# Side-chain swaps in a minibinder against a DUF3224 protein

The target was a DUF3224 domain-containing protein from Pseudoalteromonas.

Target sequence: MKLAGIFQVIDWQESDVDLLDNETKITHAIVQQTYKGDLVGTSTVHYLLYYDKEGNAAFNGLEIFKHESNEESTLVIRHEGRFKDGIASSNFSIINCEYNQDMIGKTGSFKSIEGQKSTYLIE

Starting minibinder: QETRMEARGRELARLLRAFIREHPEAYASNGDDSALGRKRRLARIVARNFPGYLALVYLFDFDFN

All structures and binding effects described here were computed; none was measured.

## Candidate 1

The swap was Y to S at position 58, in binder helix 3, where the tyrosine lay against target G55 and F83 and hydrogen-bonded to the G55 backbone. Taken alone, it was predicted to weaken binding, so the starting design remained the current lead. The variant could not be placed reliably, probably because serine was too small to cover the same surface.

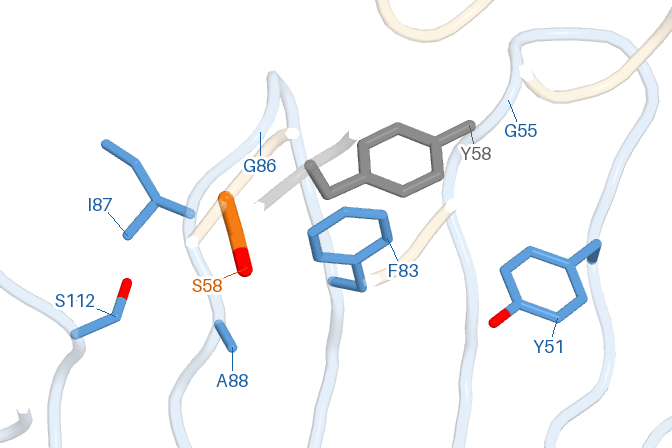
Y to S at position 58 near target G55 and F83, with the old side chain gray, the new one orange and target residues blue. Only one of the repeated predictions is pictured each time, with dashes for its possible hydrogen bonds; the discussion ignores those that don't recur across predictions.

## Candidate 2

This candidate combined A to Y at position 47, A to I at position 55 and Y to S at position 58. A47, in helix 2, grazed target K25, while A55, in helix 3, rested on target W12 and F83. Relative to the current lead, it was a poorer predicted binder and was dropped. No dependable pose emerged, and the serine had already hurt alone, so the other swaps could not be judged.

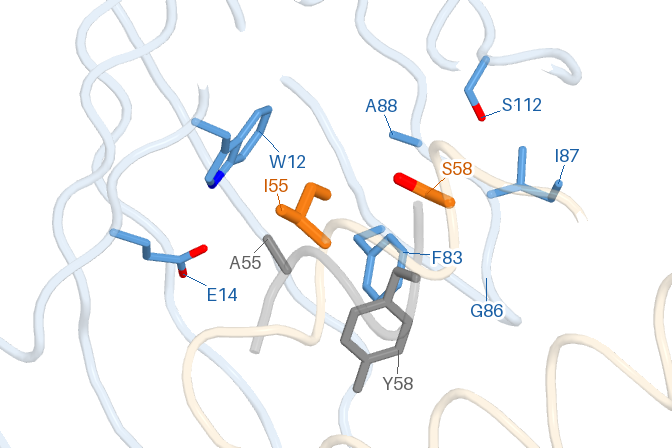
Y to S at position 58 and A to I at position 55, near target W12 and F83.

## Candidate 3

L to V at position 59 shortened a helix 3 residue that leaned on target W12 and hydrogen-bonded through its backbone to target Q116. The swap impaired predicted binding and was not kept. Its binding mode was uncertain, but valine may have lacked the reach to cover the tryptophan.

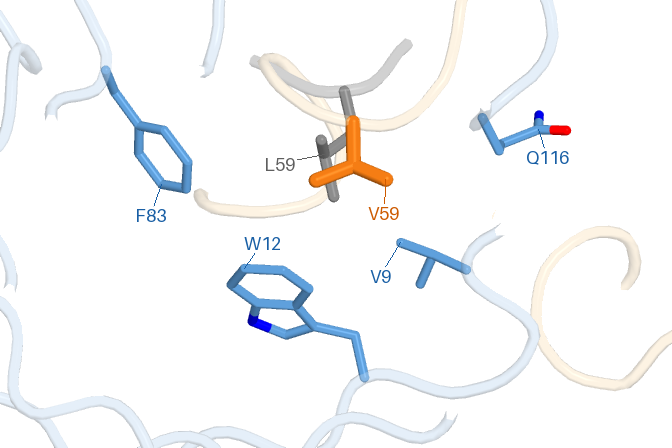
L to V at position 59, near target W12 and Q116.

## Candidate 4

R to A at position 44 removed a helix 2 charge that had no persistent partner on the target. For this binder, the swap was computed to be neutral, and the current lead stood. Alanine found no partner either, suggesting that the position contributed little in this design.

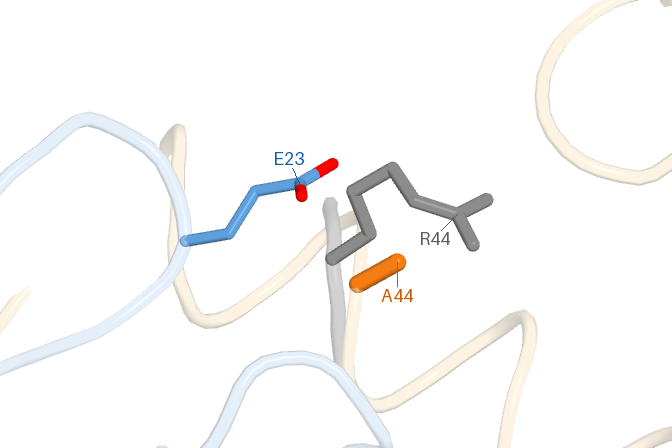
R to A at position 44, with target E23.

## Candidate 5

L to S at position 59 put a small polar group where leucine had met target W12. On its own, this variant was expected to bind less tightly than the current lead and was set aside. It gave no trustworthy structure; as with valine, lost hydrophobic bulk was the likely cost.

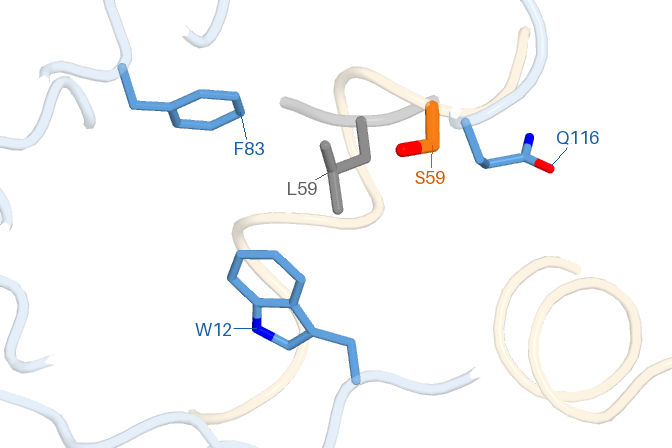
L to S at position 59, near target W12, F83 and Q116.

## Candidate 6

R to F at position 4 replaced a helix 1 arginine that lay along target D11 and formed a salt bridge with it. Compared with the current lead, the result was a poorer binder in the predictions, and arginine stayed. The pose was unresolved, though a bulky aromatic ring plausibly made an awkward neighbor for the carboxylate.

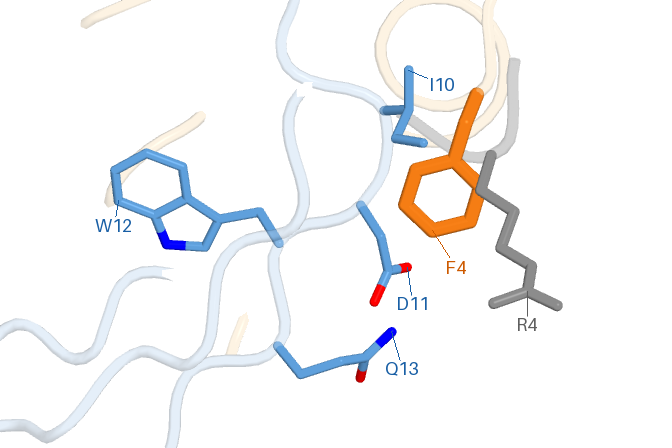
R to F at position 4, near target I10 and D11.

## Candidate 7

M to V at position 5 changed a helix 1 residue that touched target V9, I10, D11, W12 and Q116 and shared a backbone hydrogen bond with I10. The swap deserved a look, because it greatly improved predicted binding, and this candidate became the current lead.

Valine kept all those contacts except W12. Binder T3 now met target I10, binder R4 added a backbone hydrogen bond to it, and binder R40 reached target E54, while binder K39 and A55 eased off target G86 and F83. The compact side chain probably let the start of helix 1 settle closer to the target strand.

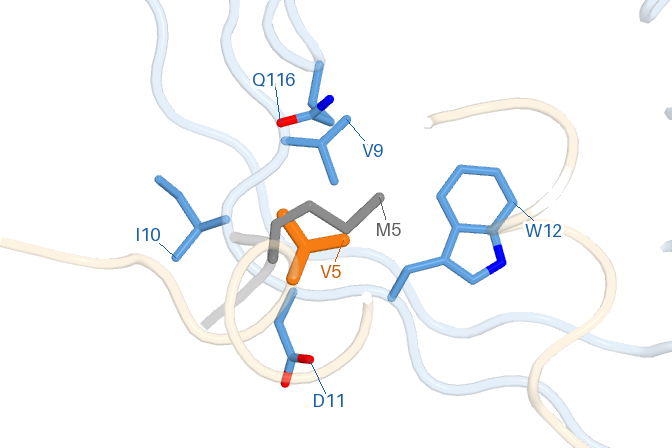
M to V at position 5, near target V9, I10, D11 and W12.

## Candidate 8

Three swaps came together: L to M at position 54, Y to F at position 58 and F to T at position 60. In helix 3, L54 touched target K25 and Y51, and Y58 touched target Y51, G55 and F83; loop residue F60 lay on target Q116. For this binder, the set severely hindered predicted binding and was discarded.

Methionine traded target K25 for G55, phenylalanine traded target Y51 for G86, and threonine scarcely reached Q116. Hydrogen bonds from the binder backbone to target K25 and E14 also vanished. No single swap could be blamed.

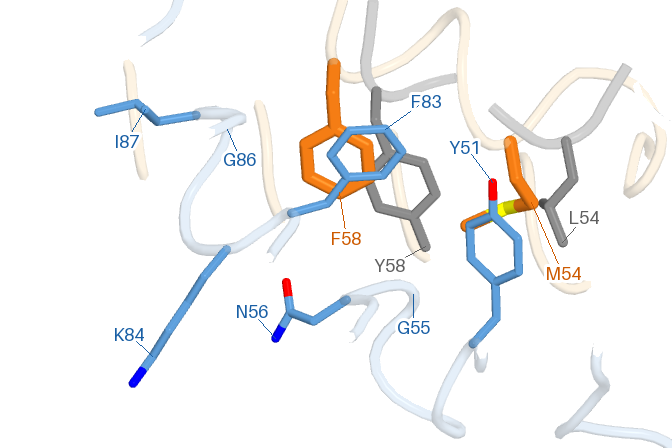
Y to F at position 58 and L to M at position 54, near target Y51, G55 and F83.

## Candidate 9

V to N at position 5, L to E at position 54 and Y to I at position 58 altered the contacts with the target's V9–D11 strand, K25 and Y51, and G55 and F83, respectively. Taken together, they were predicted to bind far less tightly than the current lead, which stood.

Asparagine hydrogen-bonded to the target W12 backbone but lost V9, Q116 and the backbone bond to I10. Glutamate paired with target K25, close to acidic E14 and D16, and isoleucine touched target F83 and G86. Disturbed strand pairing was one possible cause, but it was not isolated.

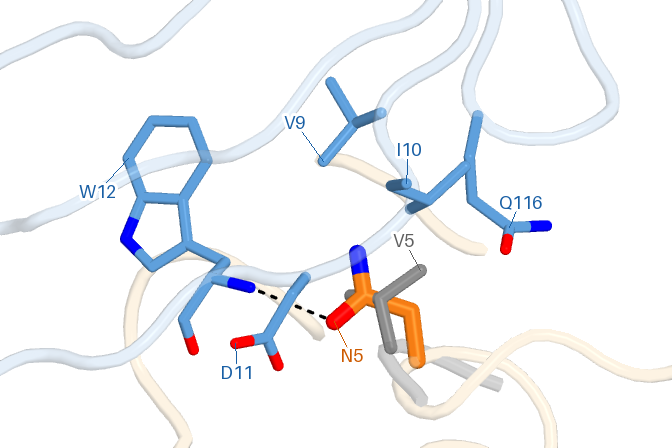
V to N at position 5, near target V9, I10 and W12.

## Candidate 10

This candidate carried K to L at position 39, A to K at position 47 and L to V at position 59. In helix 2, K39 brushed target G86 and the A47 backbone hydrogen-bonded to target K25; L59 sat on target W12. Relative to the current lead, it was a much poorer predicted binder and was dropped. No reliable complex emerged. The valine, unfavorable earlier, probably contributed.

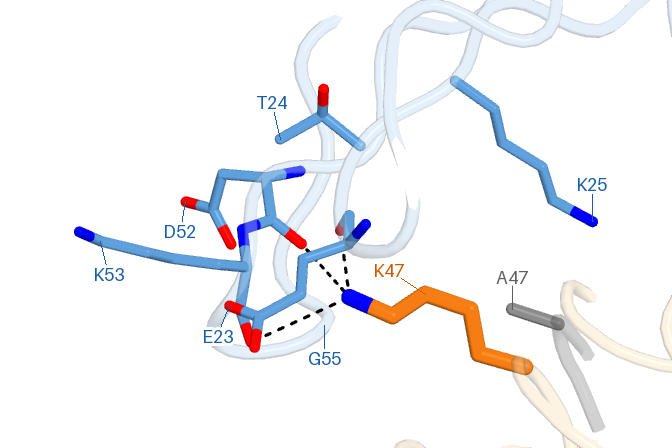
A to K at position 47, near target E23, K25 and K53.

## Candidate 11

A to T at position 55 enlarged a helix 3 residue that rested on target W12, its backbone hydrogen-bonded to target E14 and Y51. The swap was notable for sharply impairing modelled binding, and alanine stayed. With no convincing pose to inspect, the simplest inference was that a branched side chain did not fit.

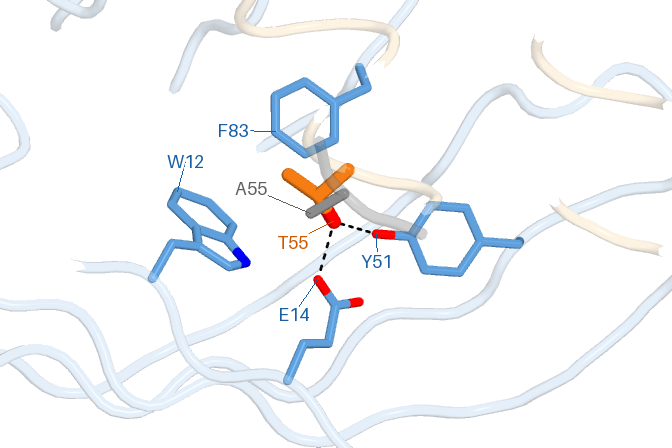
A to T at position 55, near target W12, E14, Y51 and F83.

## Candidate 12

R to M at position 40 replaced a helix 2 arginine that touched target E54 and hydrogen-bonded to its backbone. For this binder, the swap was neutral in the predictions and was not adopted. Methionine only skimmed target E54 and N56. Elsewhere, packing returned at target G86 and F83 and was lost at K25, so the changes may have cancelled.

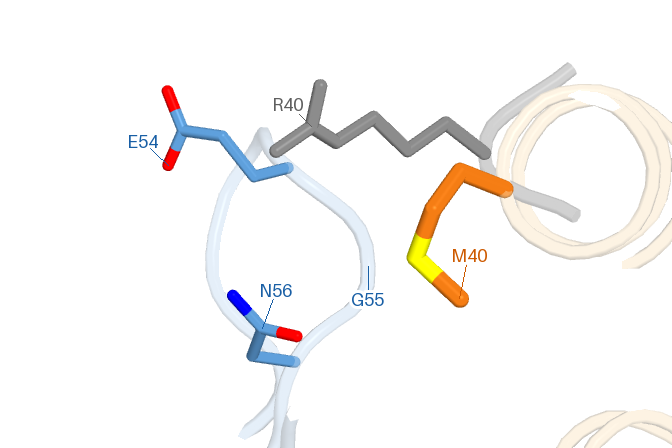
R to M at position 40, near target E54 and N56.

## Candidate 13

R to E at position 4 reversed the charge of the residue that paired with target D11 and bonded to the target I10 backbone. Taken alone, this variant was expected to bind far more weakly than the current lead and was rejected. Glutamate still touched D11, but the salt bridge and backbone bond were gone, and binder V5 lost its D11 contact. Repulsion between the carboxylates probably loosened this end of the helix.

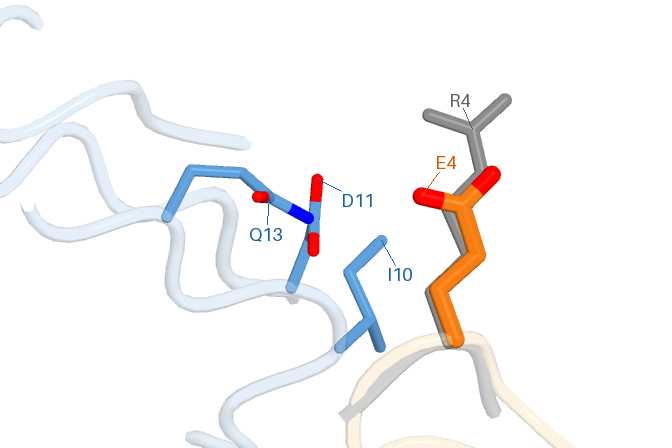
R to E at position 4, near target I10, D11 and Q13.

## Candidate 14

L to I at position 59 reshaped the side chain lying on target W12. The result was predicted to be equivalent to the current lead, which kept its leucine. Isoleucine preserved the W12 contact and the backbone bond to target Q116, and also reached target F83. Since it branches as valine does, size and hydrophobicity seemed to matter more here than branching.

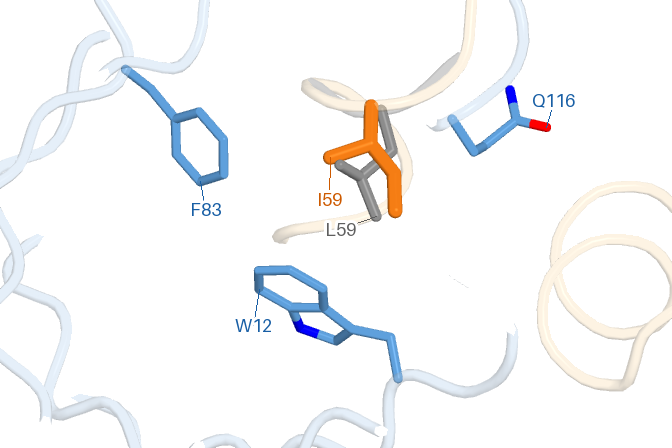
L to I at position 59, near target W12, F83 and Q116.

## Candidate 15

E to N at position 6 accompanied Y to F at position 58 and L to E at position 59. E6, in helix 1, grazed target Q116; Y58 covered target Y51, G55 and F83; and L59 covered target W12. The combination badly impaired computed binding and went no further. Its placement was uncertain. A charge at hydrophobic position 59 was a reasonable suspect, though never tested alone.

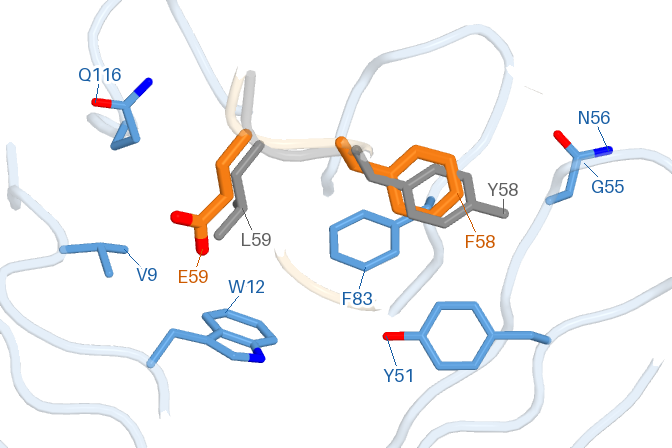
Y to F at position 58 and L to E at position 59, laid onto the earlier design's pose near target W12, Y51 and F83.

## Candidate 16

G to K at position 52 added a long side chain in a binder loop that lightly touched target E14. For this binder, it strongly hindered predicted binding, and glycine stayed. Lysine only brushed target K25, which lost its contacts with binder A47 and L54, although salt bridges formed elsewhere with target D11 and D85. The loop may have needed glycine's flexibility, or the two lysines may have repelled each other.

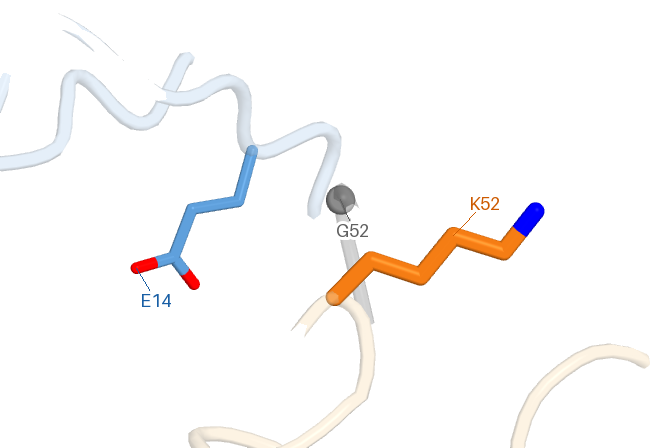
G to K at position 52, with target E14.

## Candidate 17

L to E at position 54, now by itself, replaced the leucine against target K25 and Y51. This variant was predicted to bind more tightly and became the current lead.

Glutamate kept both contacts, touched target E14 and added a salt bridge to K25, which apparently outweighed the nearby negative charges of target E14 and D16. Helix 2 also shifted its contacts, with binder K39 and A43 meeting target G86 and G55. In candidate 9, the accompanying swaps had evidently masked this benefit.

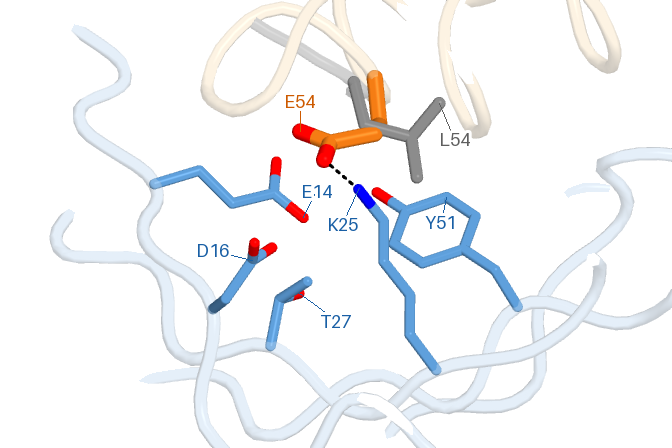
L to E at binder position 54, near target E14, D16, K25 and Y51.

## Candidate 18

The swaps were R to P at position 4, A to H at position 47 and Y to F at position 58. R4 bonded to target I10 and D11, and the A47 backbone to target K25. Y58 now hydrogen-bonded to target N56 and lay against F83, K84, G86 and I87. Relative to the current lead, this was a better predicted binder, and all three swaps were kept.

Proline rested on target I10 and D11 without arginine's bonds, so that salt bridge was dispensable here. Histidine nestled against target K25, Y51, K53 and G55 and hydrogen-bonded to the E23 and D52 backbones. Phenylalanine retained target F83, G86 and I87. The histidine's contacts offered a plausible explanation, but credit belonged to the set.

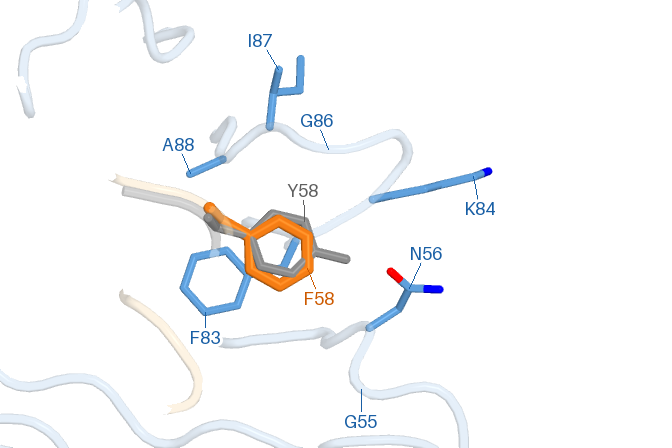
Y to F at position 58, near target F83, G86 and I87.

## What the target wanted

Candidate 18 was the best design overall, with far better predicted binding than the start. It carried P4, V5, H47, E54 and F58.

Final sequence: QETPVEARGRELARLLRAFIREHPEAYASNGDDSALGRKRRLARIVHRNFPGYEALVFLFDFDFN

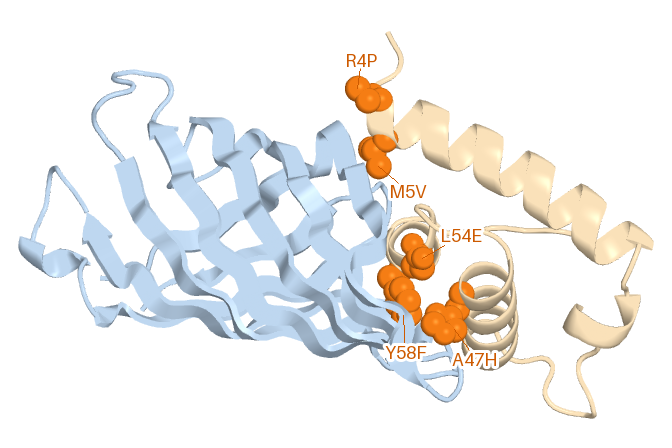
The final complex, with the target pale blue, the binder pale orange and side chains that differ from the start as orange spheres.

Along the target's V9–D11 strand, the predictions favored a compact hydrophobic residue at binder position 5, with backbone pairing to target I10. Position 4 accommodated arginine or, in combination, proline. Over target W12 and F83, they favored a small alanine at binder position 55, an aromatic ring at 58 and a leucine-sized hydrophobe at 59. Around target K25 and Y51, they favored glutamate at binder position 54 and, less certainly, histidine at 47. Binder positions 40 and 44 tolerated losing arginine when tested, although both formed salt bridges in the final model.

The predictions argued against glutamate or phenylalanine at binder position 4, lysine in place of the loop glycine at 52, branching at 55, and smaller side chains at 58 or 59.